Interviewer: The target is ATP synthase subunit delta from Lactobacillaceae: METGNAELMAIKAVFHNDPSLSMALAGPVLDLKQKDSIINSLIDGATSEYVKNFVKMVYDYGRINDMVAIIDEFGKLYDKKQGIVRASVVTAVPMNDEEKDKLTQTFAQRVGAKTVDLSAKVDSSIIGGAILSSDNVVYDGSVRTKIKEVRKLLS

The starting design is a 63-residue minibinder: SMLLEMAMERFKAAGRAQDEAERRVDDGDYEAKRRIRRSLDEELAEILFEMHYIEEAEEAASN

In silico complex, binder last:
């Protein structure tokens, strides 16, 4: 469930629909008690801890005027990174969950993705190792390919 | 969690880095200040997304 994303969009809507809110929170008219009360109301309306922490940090760090801009950029990143790098992996034997997580993490780091949707297949004909592929990139670390490379050297 | 705390510290560090960068730019160079501010907004959004992802992963693990 994307509860935190929905909460961020609600916070954006509050600031977007009431531009004076940013002016009031950033300006000199309200005292600190009044500002704190408004911020606490926003936080109490959220259940996601990262949303609460975000609102606190934006307020405490003096970035309230950037609230909508930051959430807009988050939404762009969300859409881009939810366009998840899809990869398939072929191994000679089934991977356990630990091996799968490690490979997913390694590949995500290599391509700059935070999330990889990994589809696993078993193909004993590769003998050993793994073949990892995505739309534009293939990483063939199979034993089969290494043997083919050796055979080329002998021919 | 430790991963969430690290993301929150990066958020604070990004803000401090921006403040330092703005101090090094001439007061009249409004274009440079605006570029630094936009770059910070983008960086804070990236960190916010990582905080979101960490929390979702932790919730999935607890269910």
């Amino acid at each position: 469930m994307e509860t935190g994303n929905a909460e961020l969009m609600a916070i954006k809507a509050v600031f977007h629909n009431d531009p004076s809110l940013s002016m009031a929170l950033a300006g000199p008219v309200l005292d600190l008690k009044q500002k704190d009360s408004i911020i606490n109301s926003l936080i109490d309306g959220a259940t996601s801890e990262y949303v609460k922490n975000f609102v606190k940090m934006v307020y405490d760090y003096g970035r309230i005027n950037d609230m909508v801009a930051i959430i807009d950029e988050f939404g762009k990143l969300y859409d881009k990174k939810q366009g998840i790098v899809r990869a398939s992996v072929v191994t000679a034997v089934p991977m356990n969950d630990e091996e799968k997580d490690k490979l997913t993490q390694t590949f995500a780091q290599r391509v700059g993705a935070k999330t990889v949707d990994l589809s696993a297949k078993v193909d004993s004909s590769i003998i050993g190792g793994a073949i990892l592929s995505s739309d534009n990139v293939v990483y063939d670390g199979s034993v089969r390919t290494k043997i083919k490379e050796v055979r080329k050297l002998l021919s | 969690s430790m991963l969430l705390e690290m993301a929150m510290e990066r958020f604070k560090a990004a803000g401090r880095a921006q403040d330092e960068a703005e101090r090094r730019v001439d007061d009249g160079d409004y274009e440079a200040k605006r570029r630094i501010r936009r770059s910070l907004d983008e960086e804070l959004a990236e960190i916010l997304f990582e905080m979101h992802y960490i929390e979702e992963a932790e919730e999935a693990a607890s269910n």

How does it sit?

Designer: Every structure and binding outcome here is computed by a model, not measured. The binder's second helix sets Leu48 among the target's Leu8, Tyr50, Phe54 and Phe74, with binder Phe49 and His52 against target Phe74 and Tyr78. On its first helix, Met8 and Phe11 meet target Met57, while binder Gln18 and Asp19 make polar contacts with target Arg63.

Interviewer: Taking that as the incumbent, what happens with tyrosine in place of the binder's Arg37 and histidine in place of Asp41?

Designer: Predicted binding is about the same. Both second-helix positions now hydrogen-bond to target Asp66. Arg37 gives up a salt bridge there, while replacing Asp41 removes a like-charge pairing, so the effects may cancel.

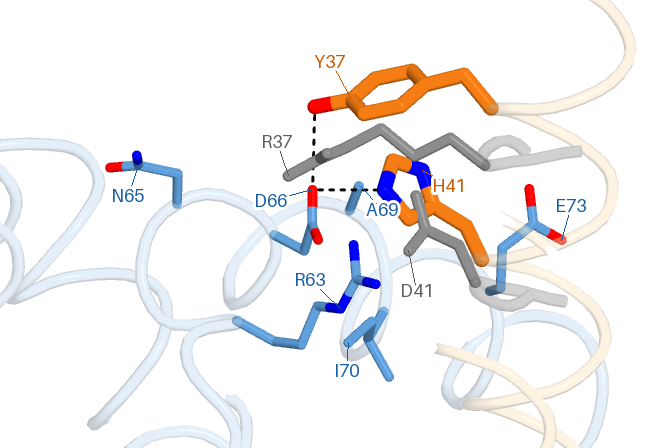
Tyrosine for Arg37 and histidine for Asp41, with old side chains gray, new ones orange and target residues, including Arg63, Asp66 and Ala69, blue. Each close-up shows one of several predicted models, with close polar atoms joined by dashes; the description keeps to bonds found in a majority of the models.

Interviewer: What about asparagine in place of the binder's Leu40, with tryptophan in place of Leu48?

Designer: That variant is predicted to bind worse. It has no reliable placement, so I can only infer that tryptophan is too bulky for the hydrophobic pocket around Leu48. Losing Leu40, which rests against target Arg63, could also contribute.

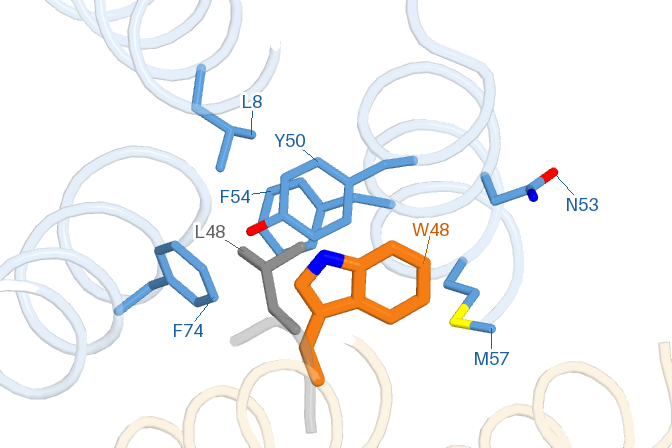
Tryptophan for Leu48, with target Leu8, Tyr50, Phe54 and Phe74.

Interviewer: And aspartate in place of binder Leu48, with serine in place of Tyr53?

Designer: The pair scores far below the incumbent, and its position on the target is uncertain. Binder Tyr53 has no consistent contact to lose, so the likelier cause is putting a charge where leucine lies among aromatic rings.

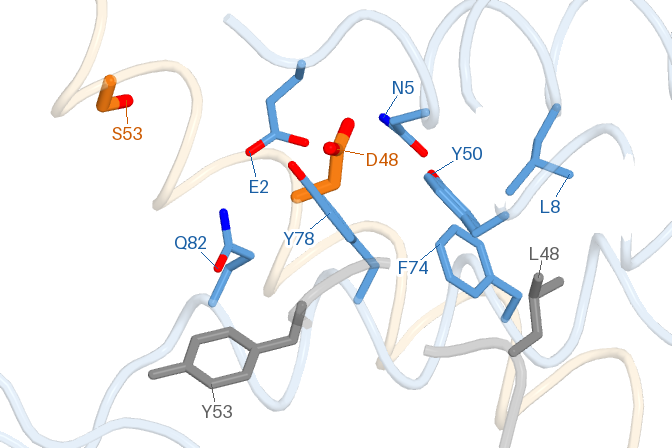
Aspartate for Leu48 and serine for Tyr53, laid onto the incumbent's pose, with target Tyr50, Phe74 and Tyr78.

Interviewer: How does phenylalanine in place of the binder's Glu50 fare?

Designer: It is predicted to be tolerated, without gain. Neither side chain steadily reaches the target from this second-helix position, so the ring presumably has nothing to bury itself against.

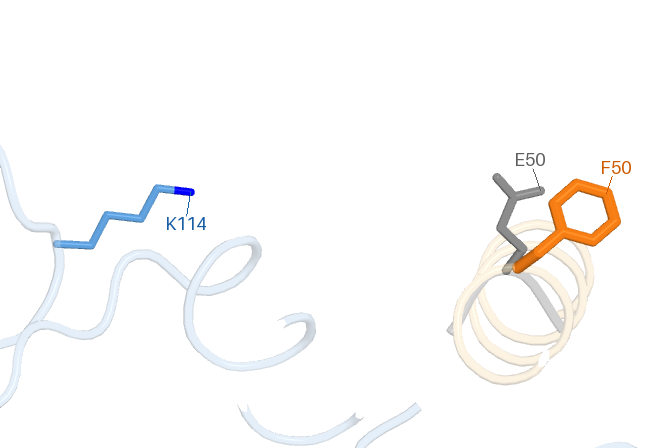
Phenylalanine for Glu50, with target Lys114.

Interviewer: Suppose the binder has arginine in place of Lys12 and alanine in place of Leu44?

Designer: It scores level with the incumbent. On the first helix, Lys12 only grazes target Tyr61, whereas arginine lies against it and forms a hydrogen bond. Alanine keeps leucine's contact with target Ile70. The added bond brings no net benefit in this pairing.

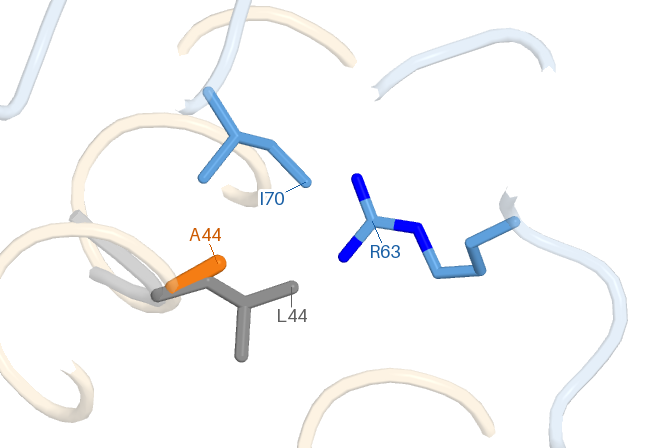
Alanine for Leu44, with target Arg63 and Ile70.

Interviewer: What does methionine in place of binder Glu46 do?

Designer: Predicted binding hardly moves. Both side chains lean on target Leu77 from the second helix, and making that contact more hydrophobic apparently adds little.

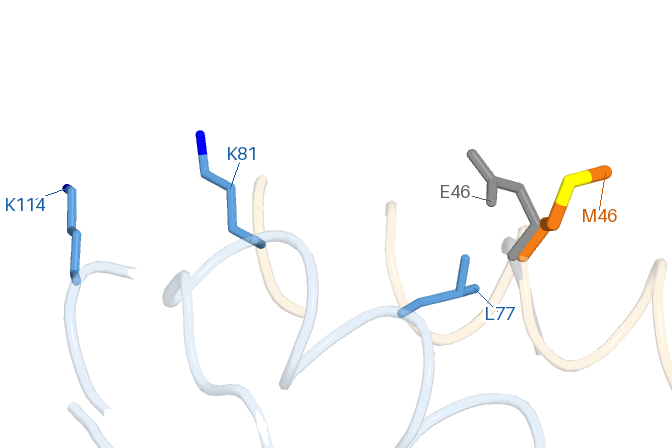
Methionine for Glu46, with target Leu77 and Lys81.

Interviewer: And proline in place of the binder's Phe11?

Designer: This substitution is predicted to be damaging. Phe11 touches target Phe54 and Met57, but the variant has no dependable pose to compare. Proline lacks the backbone hydrogen-bond donor a helix needs, so it probably distorts the first helix.

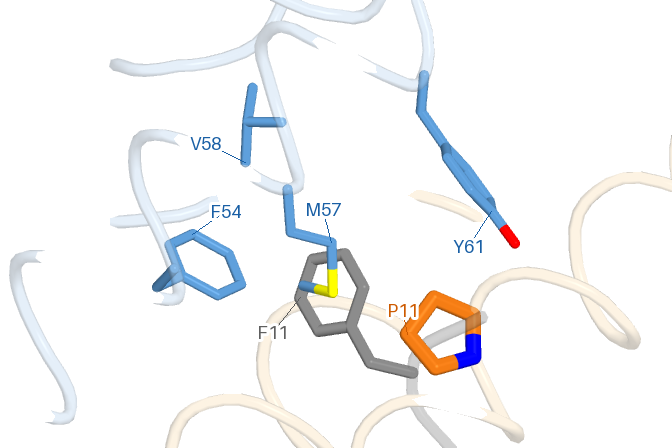
Proline for Phe11, with target Phe54, Met57 and Val58.

Interviewer: What about leucine in place of binder Phe11, together with proline in place of Tyr53?

Designer: Predicted binding is weaker, and the model settles on no convincing arrangement. Leucine may fit target Phe54 and Met57 differently, or proline may disrupt the second helix beside binder His52. This trial cannot separate them, so it doesn't show that position 11 needs a ring.

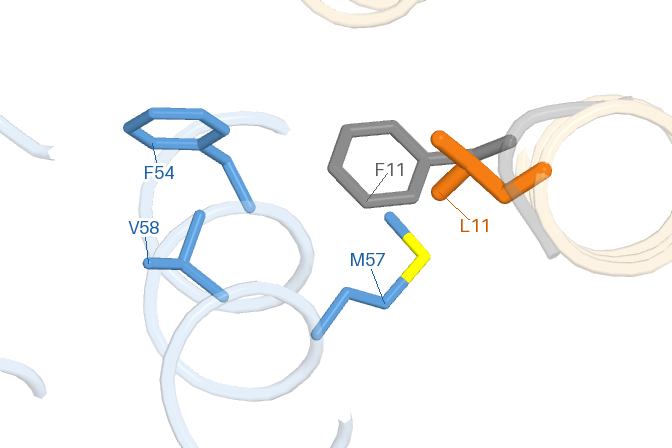
Leucine for Phe11, laid onto the incumbent's pose, with target Phe54, Met57 and Val58.

Interviewer: What comes of isoleucine in place of the binder's Gly15?

Designer: It is predicted to bind far better and becomes the incumbent. Glycine scarcely reaches target Arg63, whereas isoleucine nestles against both target Tyr61 and Arg63. Binder Lys12 also gains contact with target Met57, and binder Glu22 forms a salt bridge with target Arg63. Isoleucine probably fills a gap, and replacing flexible glycine may steady the first helix.

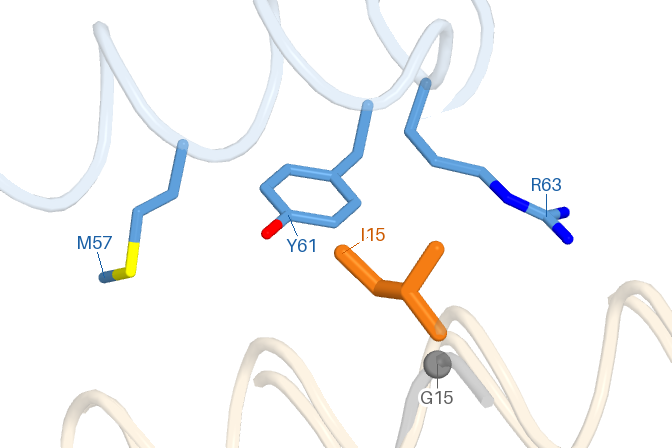
Isoleucine for Gly15, with target Met57, Tyr61 and Arg63.

Interviewer: With Ile15 carried forward, how about isoleucine in place of binder Leu48?

Designer: That scores below the incumbent. Isoleucine still meets the target's Tyr50, Phe54 and Phe74 but misses its Leu8, and binder Glu22 loses its salt bridge. Branching nearer the backbone seems to suit this pocket less well.

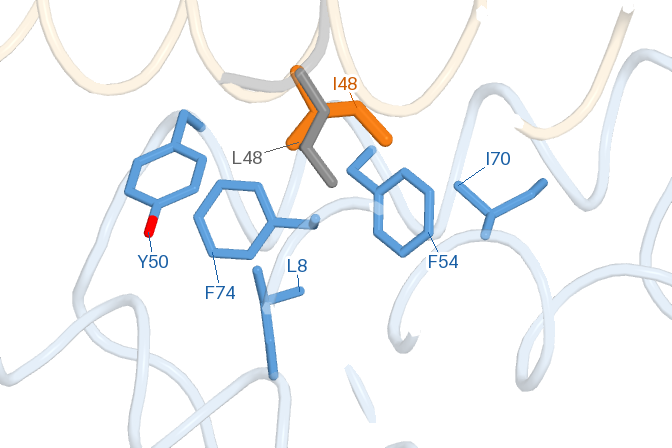
Isoleucine for Leu48, with target Leu8, Tyr50, Phe54 and Phe74.

Interviewer: And tyrosine in place of the binder's Glu42?

Designer: Predicted binding is essentially unchanged. Glu42, on the second helix, lies against the similarly charged target Glu73, which tyrosine only brushes. Relief from repulsion may be offset by lost packing.

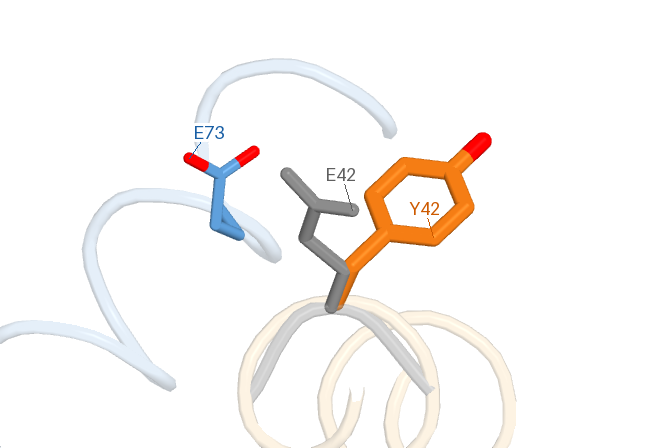
Tyrosine for Glu42, with target Glu73.

Interviewer: What if the binder takes aspartate in place of Glu22 and isoleucine in place of Asp41?

Designer: The pair is predicted to stabilize the complex, and both join the incumbent. The shorter Asp22 loses the salt bridge to target Arg63. Ile41 removes a negative charge beside target Asp66 and covers the target's Ala69 as well as its Asp66 and Ile70. That looks the more helpful change, but neither is tested alone.

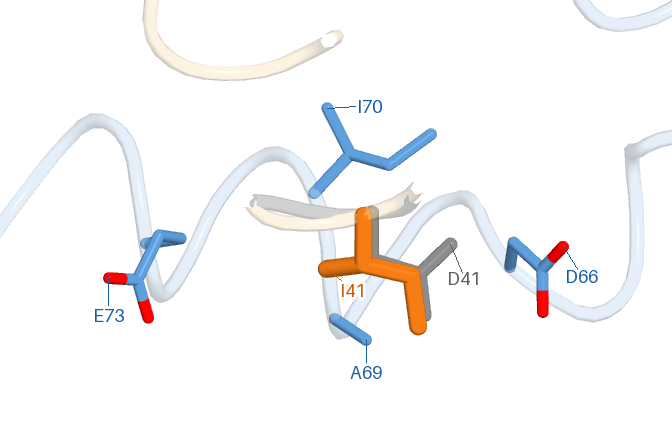
Isoleucine for Asp41, with target Asp66, Ala69 and Ile70.

Interviewer: How does glutamine in place of binder Glu55 compare?

Designer: It scores about the same. Late in the second helix, either residue hydrogen-bonds to the backbone of target Glu49 and Tyr50, so the charge appears dispensable.

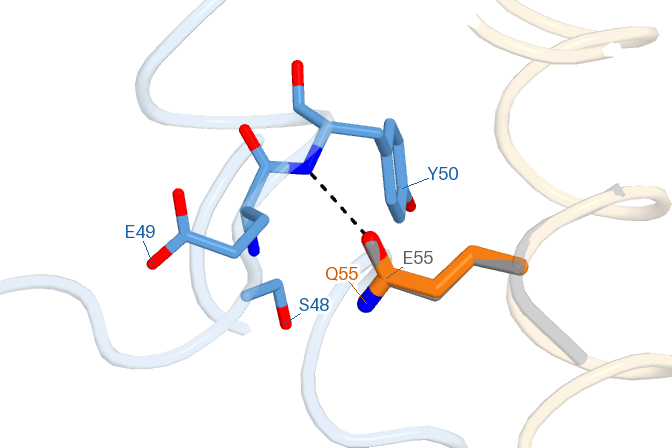
Glutamine for Glu55, with target Ser48, Glu49 and Tyr50.

Interviewer: And phenylalanine in place of the binder's Leu48?

Designer: It is predicted to bind worse. The ring keeps contact with target Phe54 and Phe74 but loses target Leu8 and Tyr50. Hydrophobicity alone seems insufficient without leucine's shape.

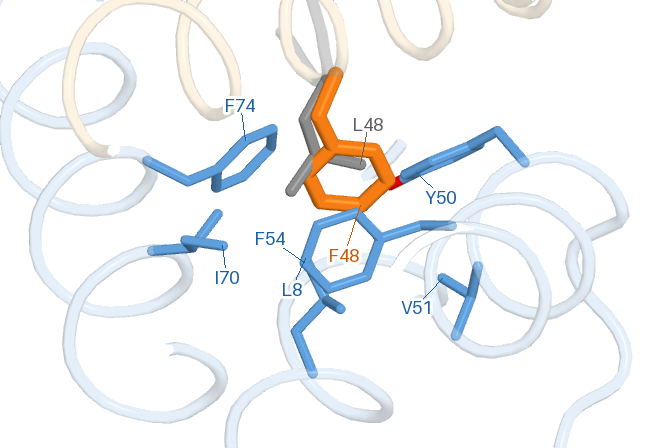
Phenylalanine for Leu48, with target Leu8, Tyr50, Phe54 and Phe74.

Interviewer: What about valine in place of binder Ile41?

Designer: The substitution is predicted to be tolerated, though the incumbent keeps isoleucine. Valine touches the same target residues, Asp66, Ala69 and Ile70, suggesting that a smaller branched side chain suffices.

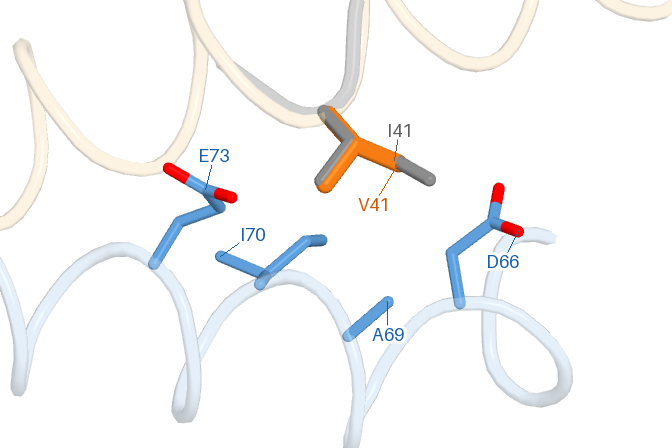
Valine for Ile41, with target Asp66, Ala69 and Ile70.

Interviewer: What follows from glutamine in place of the binder's Leu40 and leucine in place of Ala45?

Designer: Together they are predicted to destabilize the complex. Gln40 largely lets go of target Arg63. Leu45 extends beyond alanine's contact with target Glu73 to the target's Ile70 and Phe74, while binder Ile41 loses target Ala69. The extra bulk may nudge the second helix out of place, though either substitution could be responsible.

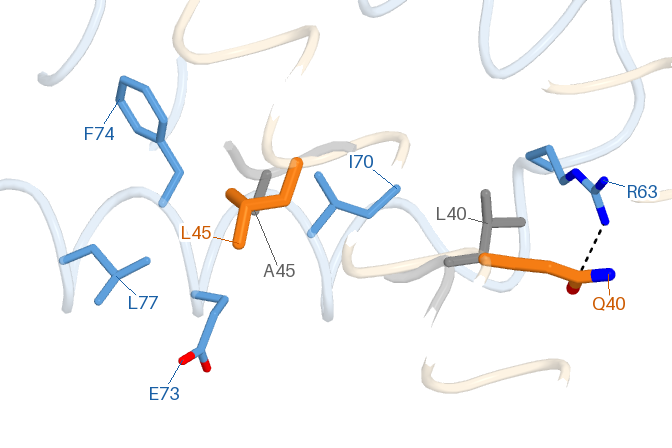
Glutamine for Leu40 and leucine for Ala45, with target Arg63, Ile70, Glu73 and Phe74.

Interviewer: And threonine in place of binder Leu40, with serine in place of Glu46?

Designer: This trial scores on a par with the incumbent. Threonine has no lasting contact with target Arg63, and serine only skims target Leu77, so neither original contact appears essential.

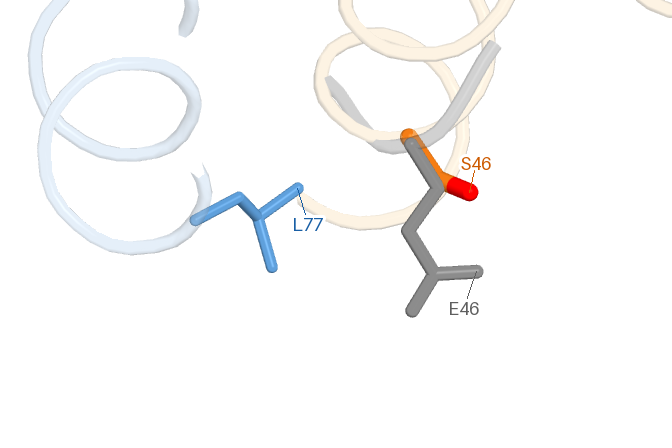
Serine for Glu46, with target Leu77.

Interviewer: What happens with alanine in place of both Phe11 and Gln18 in the binder?

Designer: Predicted binding is stronger, and both are kept. Ala11 gives up most of the ring's packing against target Phe54, Met57 and Val58, and Ala18 loses the hydrogen bond to target Arg63. Meanwhile binder Ile15 reaches target Met57, and binder Arg38 meets target Glu73. The contacts don't clearly explain the gain; alanine may favor the helix or let it settle closer.

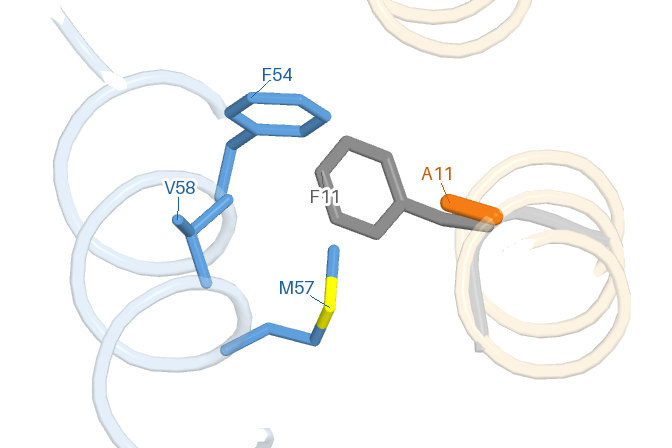
Alanine for Phe11, with target Phe54, Met57 and Val58.

Interviewer: Which design comes out best overall?

Designer: The one carrying Ala11, Ile15, Ala18, Asp22 and Ile41. It is predicted to bind far better than the start, with a confidently modelled interface. Its sequence is: SMLLEMAMERAKAAIRAADEADRRVDDGDYEAKRRIRRSLIEELAEILFEMHYIEEAEEAASN

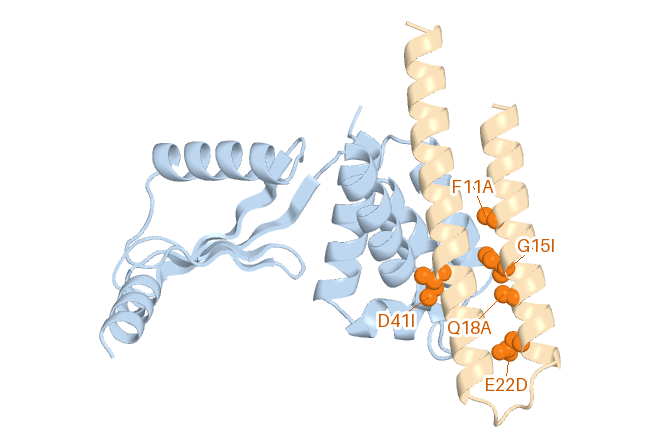
The final complex, with the target pale blue, the binder pale orange and side chains that differ from the start as orange spheres.

Interviewer: So what does this target want from a binder?

Designer: The predictions favor leucine at binder position 48, in the pocket formed by target Leu8, Tyr50, Phe54 and Phe74, and isoleucine at 15, against target Met57, Tyr61 and Arg63. At binder position 41, isoleucine and valine do equally well beside target Asp66. Alanines at 11 and 18 are favored as a pair. The binder's Phe49 and His52 retain their aromatic packing and its Asp19 a salt bridge, though no trial tests them. Binder positions 42, 46, 50 and 55 accept the substitutions tried.

The predictions argue against reshaping or charging the side chain at 48 and against proline within the helices. More tentatively, they favor keeping position 45 small.